Interviewer: What is the target?

Designer: It is a CysO-cysteine peptidase from Planctomycetia, possibly just one domain of the protein.

Interviewer: And the site?

Designer: It centers on a helix with exposed hydrophobic side chains, bordered by a strand, loops and several charged residues.

Interviewer: This is the target sequence: MGTPSYRPEGFAAPLEIPADVVEAMVAHCQREAPLECCGLLGGEPPRVSSFHPLRNAAASPTRYDADPRDLIAAVVDLRRRGAEILAIYHSHPRWAAVPSATDLRENHYGAVPRIIVSLLTEPPDVRVWRLEPESYEELAWSVVQPAGTALHDPHRAE

The starting design is a 63-residue minibinder: MENKFKKLARKVRDFKILLNLYLKVQKRMKEEGPDDKEKYKTYKEQIEPVYDLLILYFRDLVI

What is our evidence?

Designer: Every structure and outcome here is computed, and nothing about binding has been measured. Two binder helices face the site. Each variant is compared with the baseline, the best design so far.

Interviewer: What happens with R13E and R28Y in the binder's first helix?

Designer: Predicted affinity falls sharply. In the baseline, R13 hydrogen-bonds to the backbone of target I85 and rests against V112, while R28 forms a salt bridge with target D65. Glutamate cannot donate that hydrogen bond, and tyrosine has no positive charge. The variant cannot be placed reliably, so its new contacts are unknown, and either loss could be responsible.

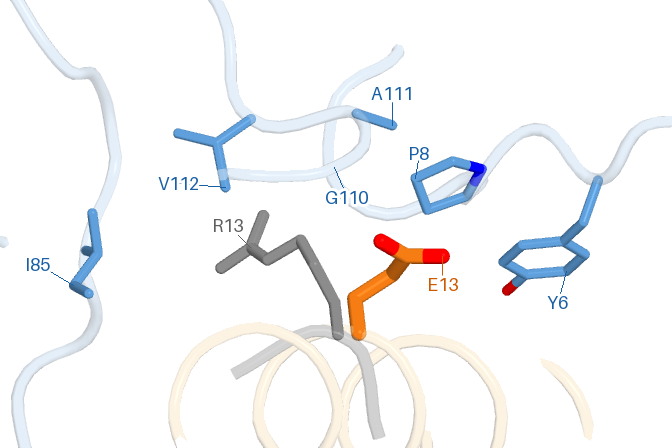
R13E is shown near target I85 and V112, with the old side chain gray, the new one orange and target residues blue. These views use one predicted model apiece and draw its polar contacts as dashes; some don't hold up in repeat predictions, and the text doesn't count them.

Interviewer: How about I17V, K24I, R28Q and E45Q?

Designer: That variant comes out far behind in the prediction, with no dependable binding position. Valine shortens the side chain touching target Y109. The other mutations remove the charges that pair binder K24 and R28 with target D65, and binder E45 with target R69. Their shares of the damage cannot be separated.

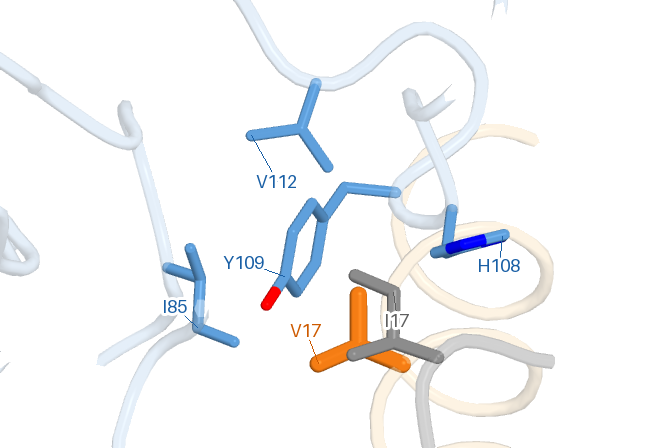
I17V is shown with target I85, H108, Y109 and V112.

Interviewer: And L21R with E45D?

Designer: It is predicted to bind much more weakly, and its placement is uncertain. Binder L21 sits against target P68, L71 and I72, a nonpolar patch where arginine's charge would probably be costly to bury. Aspartate at 45 keeps the negative charge but has less reach toward target R69.

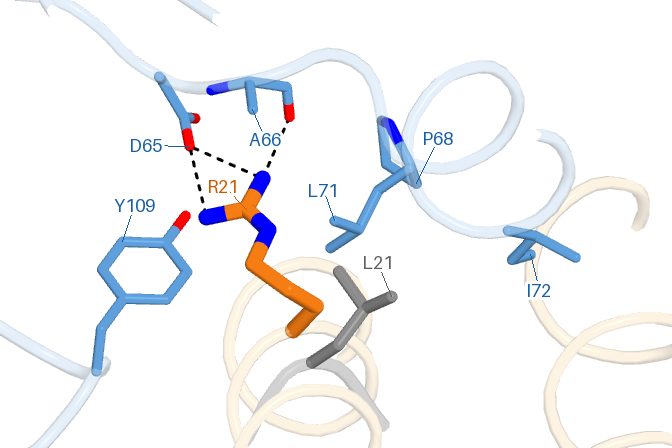
L21R is shown with target P68, L71 and I72.

Interviewer: What do R13K and I17M do?

Designer: They lower predicted affinity greatly, leaving no trustworthy arrangement, although both preserve the general chemistry. Lysine lacks arginine's flat, branched hydrogen-bonding group, which may matter at the backbone of target I85. Methionine is more flexible than isoleucine and may fit target Y109 less snugly.

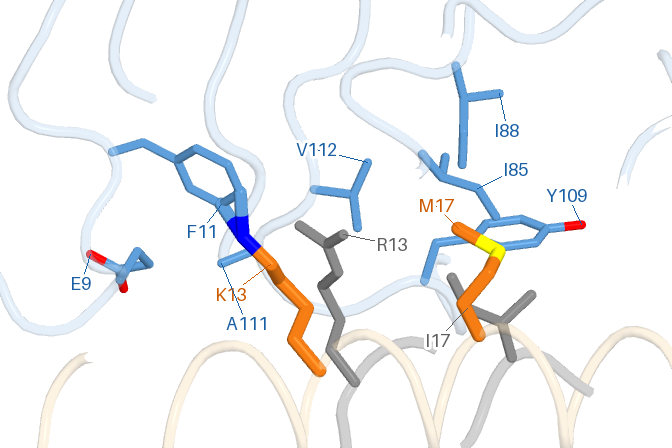
R13K and I17M are shown with target I85, Y109 and V112.

Interviewer: What about D14N and V25E?

Designer: The prediction puts this variant far behind and cannot settle where it sits. Binder D14 only grazes target I85, whereas V25 lies against target P68. A charged glutamate beside that nonpolar ring is a plausible cause, though D14N may contribute.

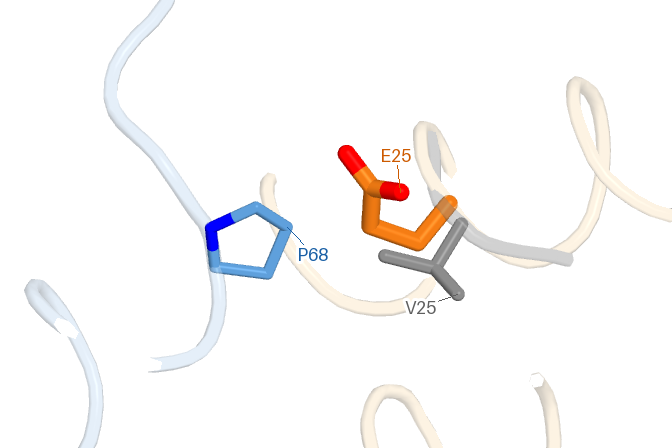
V25E is shown beside target P68.

Interviewer: Suppose we combine R13K, K24G, E45D and L53Y.

Designer: Predicted affinity drops steeply, and the docking is unreliable. The mutations at 13 and 45 again alter polar contacts. Glycine removes the salt bridge from binder 24 to target D65 and tends to destabilize helices. In the second helix, tyrosine may be too bulky where L53 meets target V75 and V76.

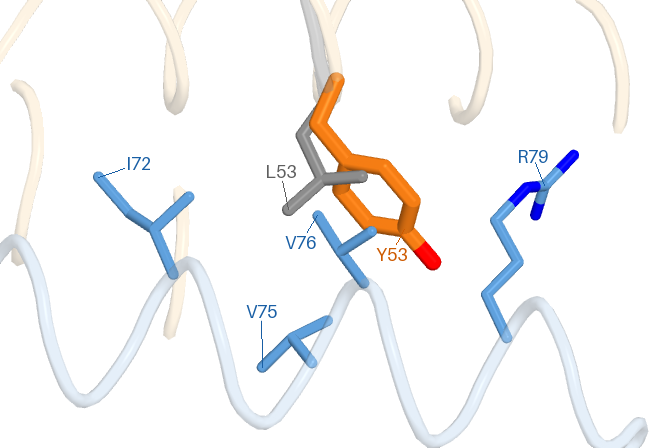
L53Y, with the variant laid onto the earlier design's pose, is shown near target I72, V75, V76 and R79.

Interviewer: What comes of M29L and I47L?

Designer: Predicted affinity is essentially unchanged, and the baseline stays. Neither binder position makes lasting contact with the target before or after, and both remain hydrophobic, which probably explains the tolerance.

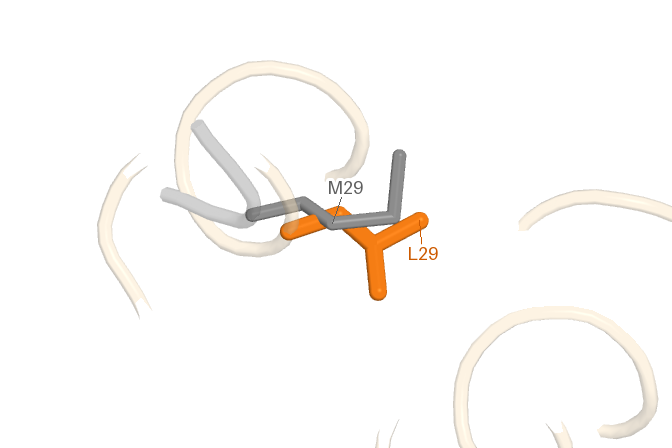
M29L is shown, with no target residue close enough to draw.

Interviewer: And R10Y, L18K, R28Q and L56I?

Designer: This one is predicted to bind far more weakly, with no credible placement. Binder R10 and R28 give up the charges that pair with target E84 and D65. Lysine brings a charge to where L18 touches target V75, and isoleucine reshapes the side chain lying against target R79. Any of these could hurt.

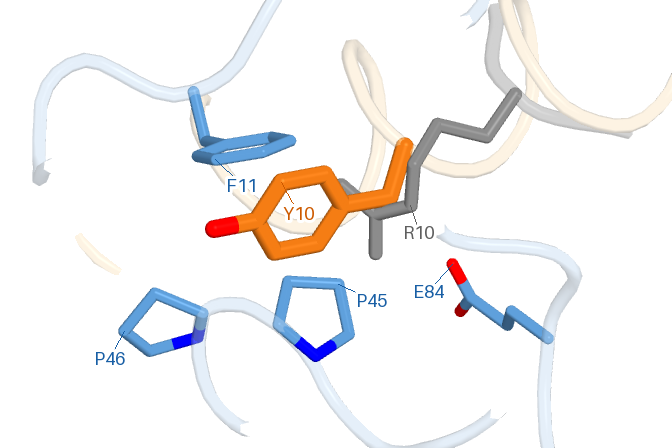
R10Y is shown with target F11, P45 and E84.

Interviewer: How does R10N with V25L fare?

Designer: It comes out behind in the prediction. Binder N10 still touches and hydrogen-bonds to target E84, but the salt bridge is gone. L25 keeps the contact with target P68, while nearby binder L21 loses target I72. The cost may lie in the missing charge, in leucine disturbing its neighbor, or both.

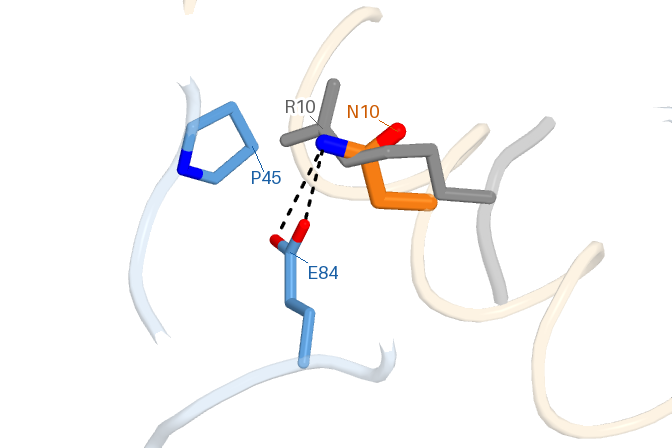
R10N is shown with target P45 and E84.

Interviewer: What about D14F and T42E?

Designer: Predicted affinity falls a long way, and no position on the target is convincing. Binder D14 and T42 only brush target I85 and R69, respectively, so the old contacts explain little. Phenylalanine may simply need more room than is available.

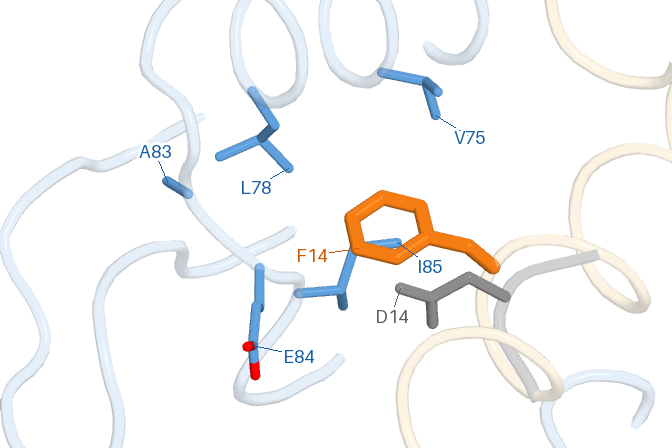
D14F is shown with target V75, L78, E84 and I85.

Interviewer: Take N20D, L21A, L56Y and D60E together.

Designer: The variant is predicted to bind more weakly. The binder shifts, and A21 still reaches target P68, L71 and I72. Position 20 loses its faint touch on target H108, and positions 56 and 60 both let go of target R79. Binder R28 loses its salt bridge, and D14 moves near the like-charged target E84. The smaller alanine may drive the shift, but that is an inference.

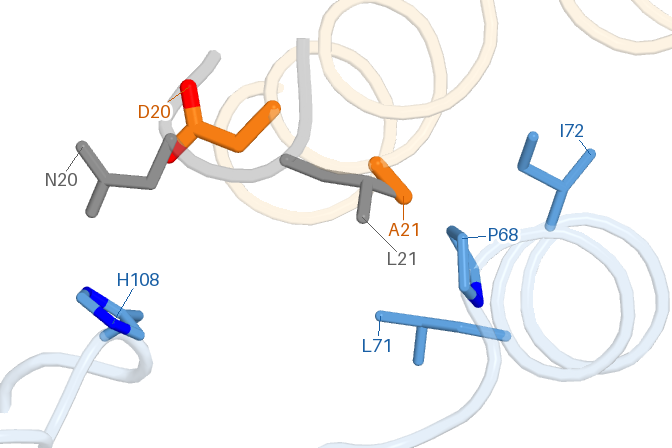
L21A and N20D are shown with target P68, L71, I72 and H108.

Interviewer: What do N20H, K24R, P34K and I63Q give?

Designer: Predicted affinity rises, and this becomes the baseline. Binder 24 trades its salt bridge with target D65 for a hydrogen bond and close contact with target H108, whose ring suits arginine's flat tip. That is the likeliest gain, though it is not isolated. H20 and the loop residues K34 and Q63 make no persistent target contact, and binder L18 loses target V75.

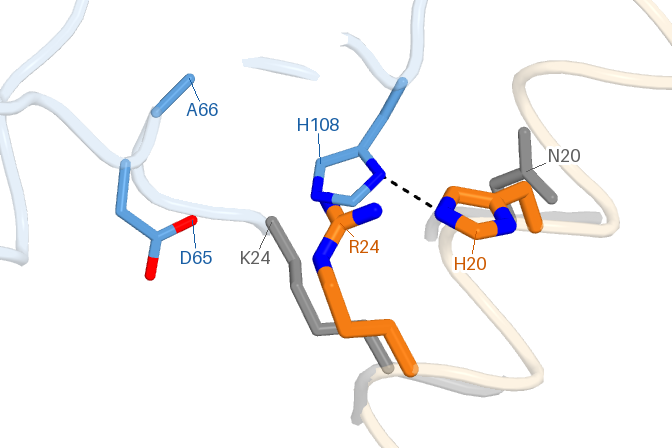
K24R and N20H are shown with target D65, A66 and H108.

Interviewer: From there, what about I17W and L53F?

Designer: In the prediction they fall far behind, and the complex is poorly defined. Binder I17 meets target Y109, and L53 now lies across target I72, V75 and V76. Both replacements are hydrophobic, but their large, rigid rings may not fit these spaces.

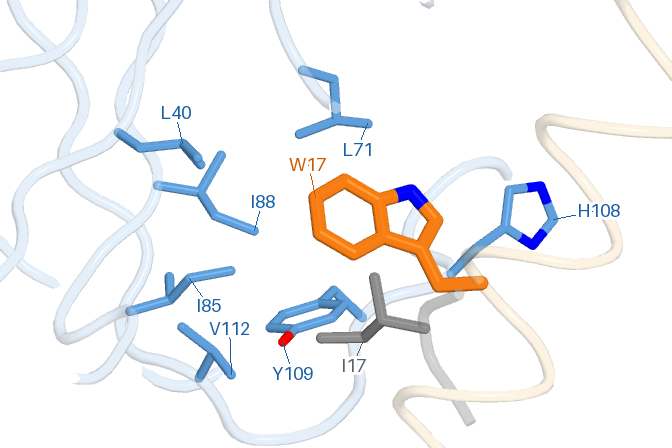
I17W is shown with target L71, I85, H108 and Y109.

Interviewer: And E38K with R59E?

Designer: This variant is predicted to bind more tightly and is carried forward. Neither second-helix position holds a target contact before or after, so the contacts offer no direct explanation. Elsewhere, binder E2 and K6 gain hydrogen bonds to the backbone of target A12 and G10, and binder A9 meets target P8, while R10 loses target P45.

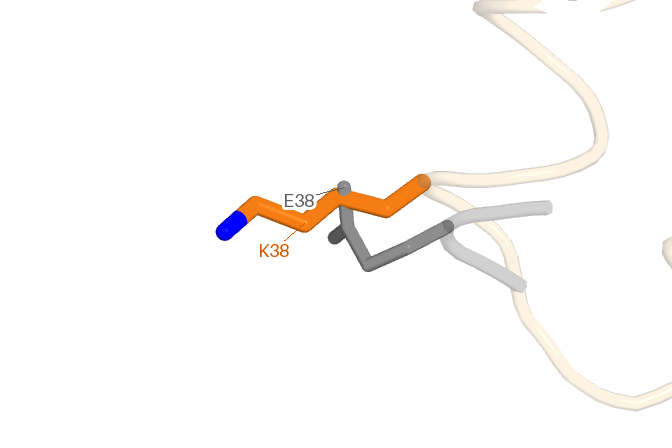
E38K is shown, with no target residue near enough to draw.

Interviewer: What happens with L21I and V25I?

Designer: There is a large fall in predicted affinity. I25 still touches target P68, but I21 keeps only L71, losing P68 and I72. Isoleucine branches closer to the backbone than leucine and apparently covers this patch less well. Binder H20 gains target H108 and R24 pairs with target D65, but binder E2 and A9 lose contacts with the target's N-terminal loop.

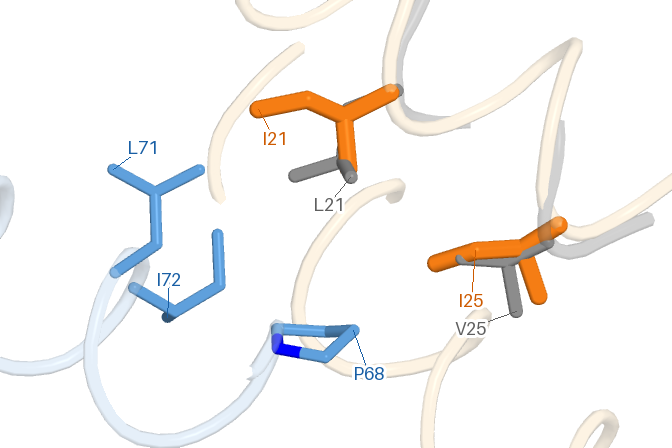
L21I and V25I are shown with target P68, L71 and I72.

Interviewer: How about A9F and D35N?

Designer: Weaker binding is predicted. Binder A9 nestles against target P8 and E9, whereas F9 finds no stable contact. The hydrogen bonds from binder E2 and K6 disappear too, as does R10's contact with target F11. Position 35 stays clear of the target, so I suspect the ring displaces the target's loop.

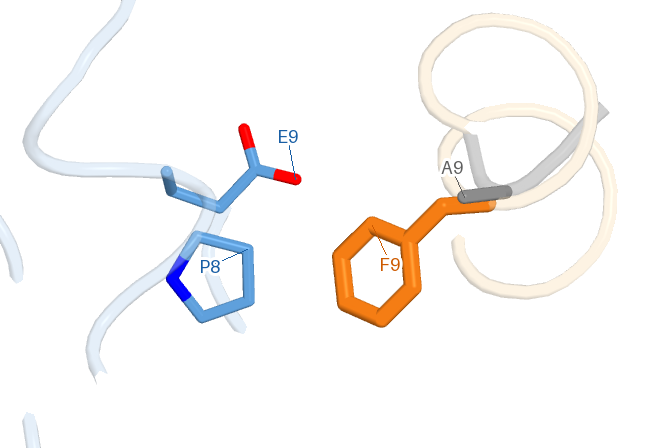
A9F is shown with target P8 and E9.

Interviewer: What about V50I and D60E?

Designer: The pair comes out ahead in the prediction and becomes the baseline. Each side chain gains a carbon and keeps its partner: I50 touches target I72, and E60 forms the salt bridge with target R79. Binder Y57 gains contact with R79, and binder K11 no longer sits near that like charge, although K6's hydrogen bond and L53's contact with target V76 go. Extra reach may help, but E60 lost R79 in the earlier, shifted variant, so its effect seems to depend on context.

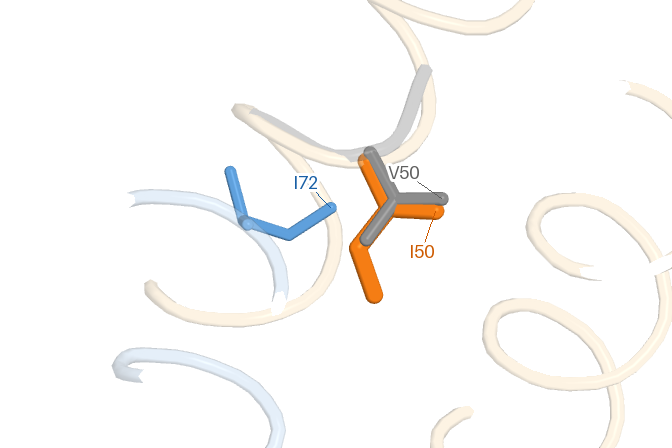
V50I is shown beside target I72.

Interviewer: And A9V, R10K, R13F and P49K?

Designer: Predicted affinity falls heavily, and the baseline stands. The binder shifts. V9 loses target P8 and E9, and K10 touches target E84 without a salt bridge, hydrogen-bonding instead to the I85 backbone. F13 cannot make that bond and moves to target G110 and A111. K49 meets target I72 more fully than proline does, but binder F5 loses target Y6 and P8, and R24 loses its hydrogen bond to target H108. No single mutation can be blamed.

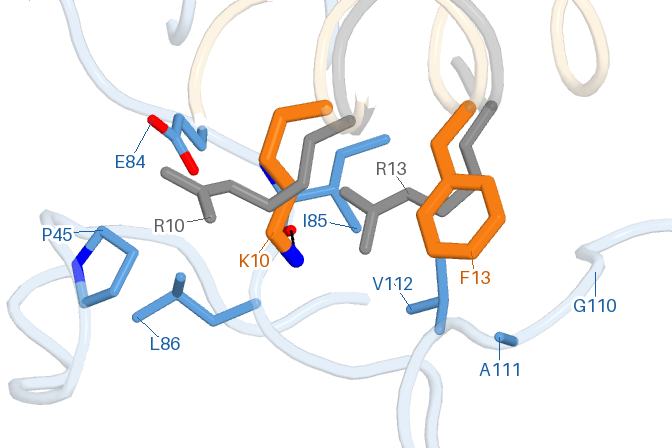
R10K and R13F are shown with target E84, I85, G110 and A111.

Interviewer: Which design is best overall?

Designer: It is the one carrying N20H, K24R, P34K, E38K, V50I, R59E, D60E and I63Q. It comes out far ahead of the start in the prediction, with a confidently modelled interface.

Its sequence is: MENKFKKLARKVRDFKILLHLYLRVQKRMKEEGKDDKKKYKTYKEQIEPIYDLLILYFEELVQ

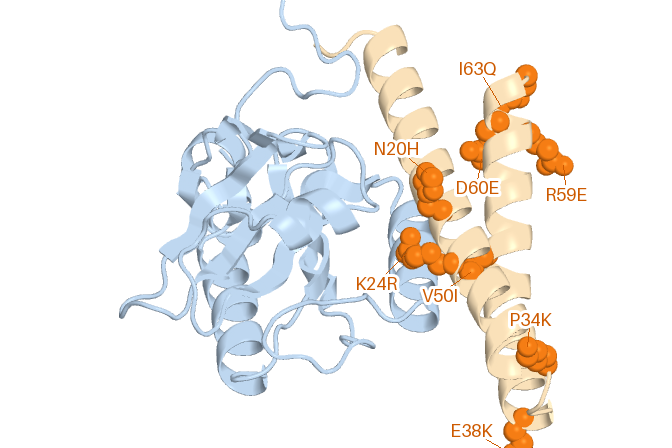
The whole final complex is shown with the target pale blue, the binder pale orange and side chains that differ from the start as orange spheres.

Interviewer: So what does this target want from a binder?

Designer: The predictions favor a closely fitted aliphatic center: binder L21 on target P68, L71 and I72, with V25 on P68, I50 on I72, L53 on I72 and V75, and I17 on Y109. Around it, they favor arginines at binder 10, 13, 24 and 28, addressing target E84, the I85 backbone, H108 and D65, respectively. Binder Y57 and E60 hold target R79, while F5 and a small A9 meet the target's N-terminal loop.

They argue against charges in the hydrophobic center, aromatic rings at binder 9, 14, 17 or 53, and replacing R10, R13 or R28. Since the mutations come in groups, these are patterns and not isolated effects. Even similar side chains deserve caution, as variants with lysine at 13 or isoleucine at 21 are predicted to bind much more weakly.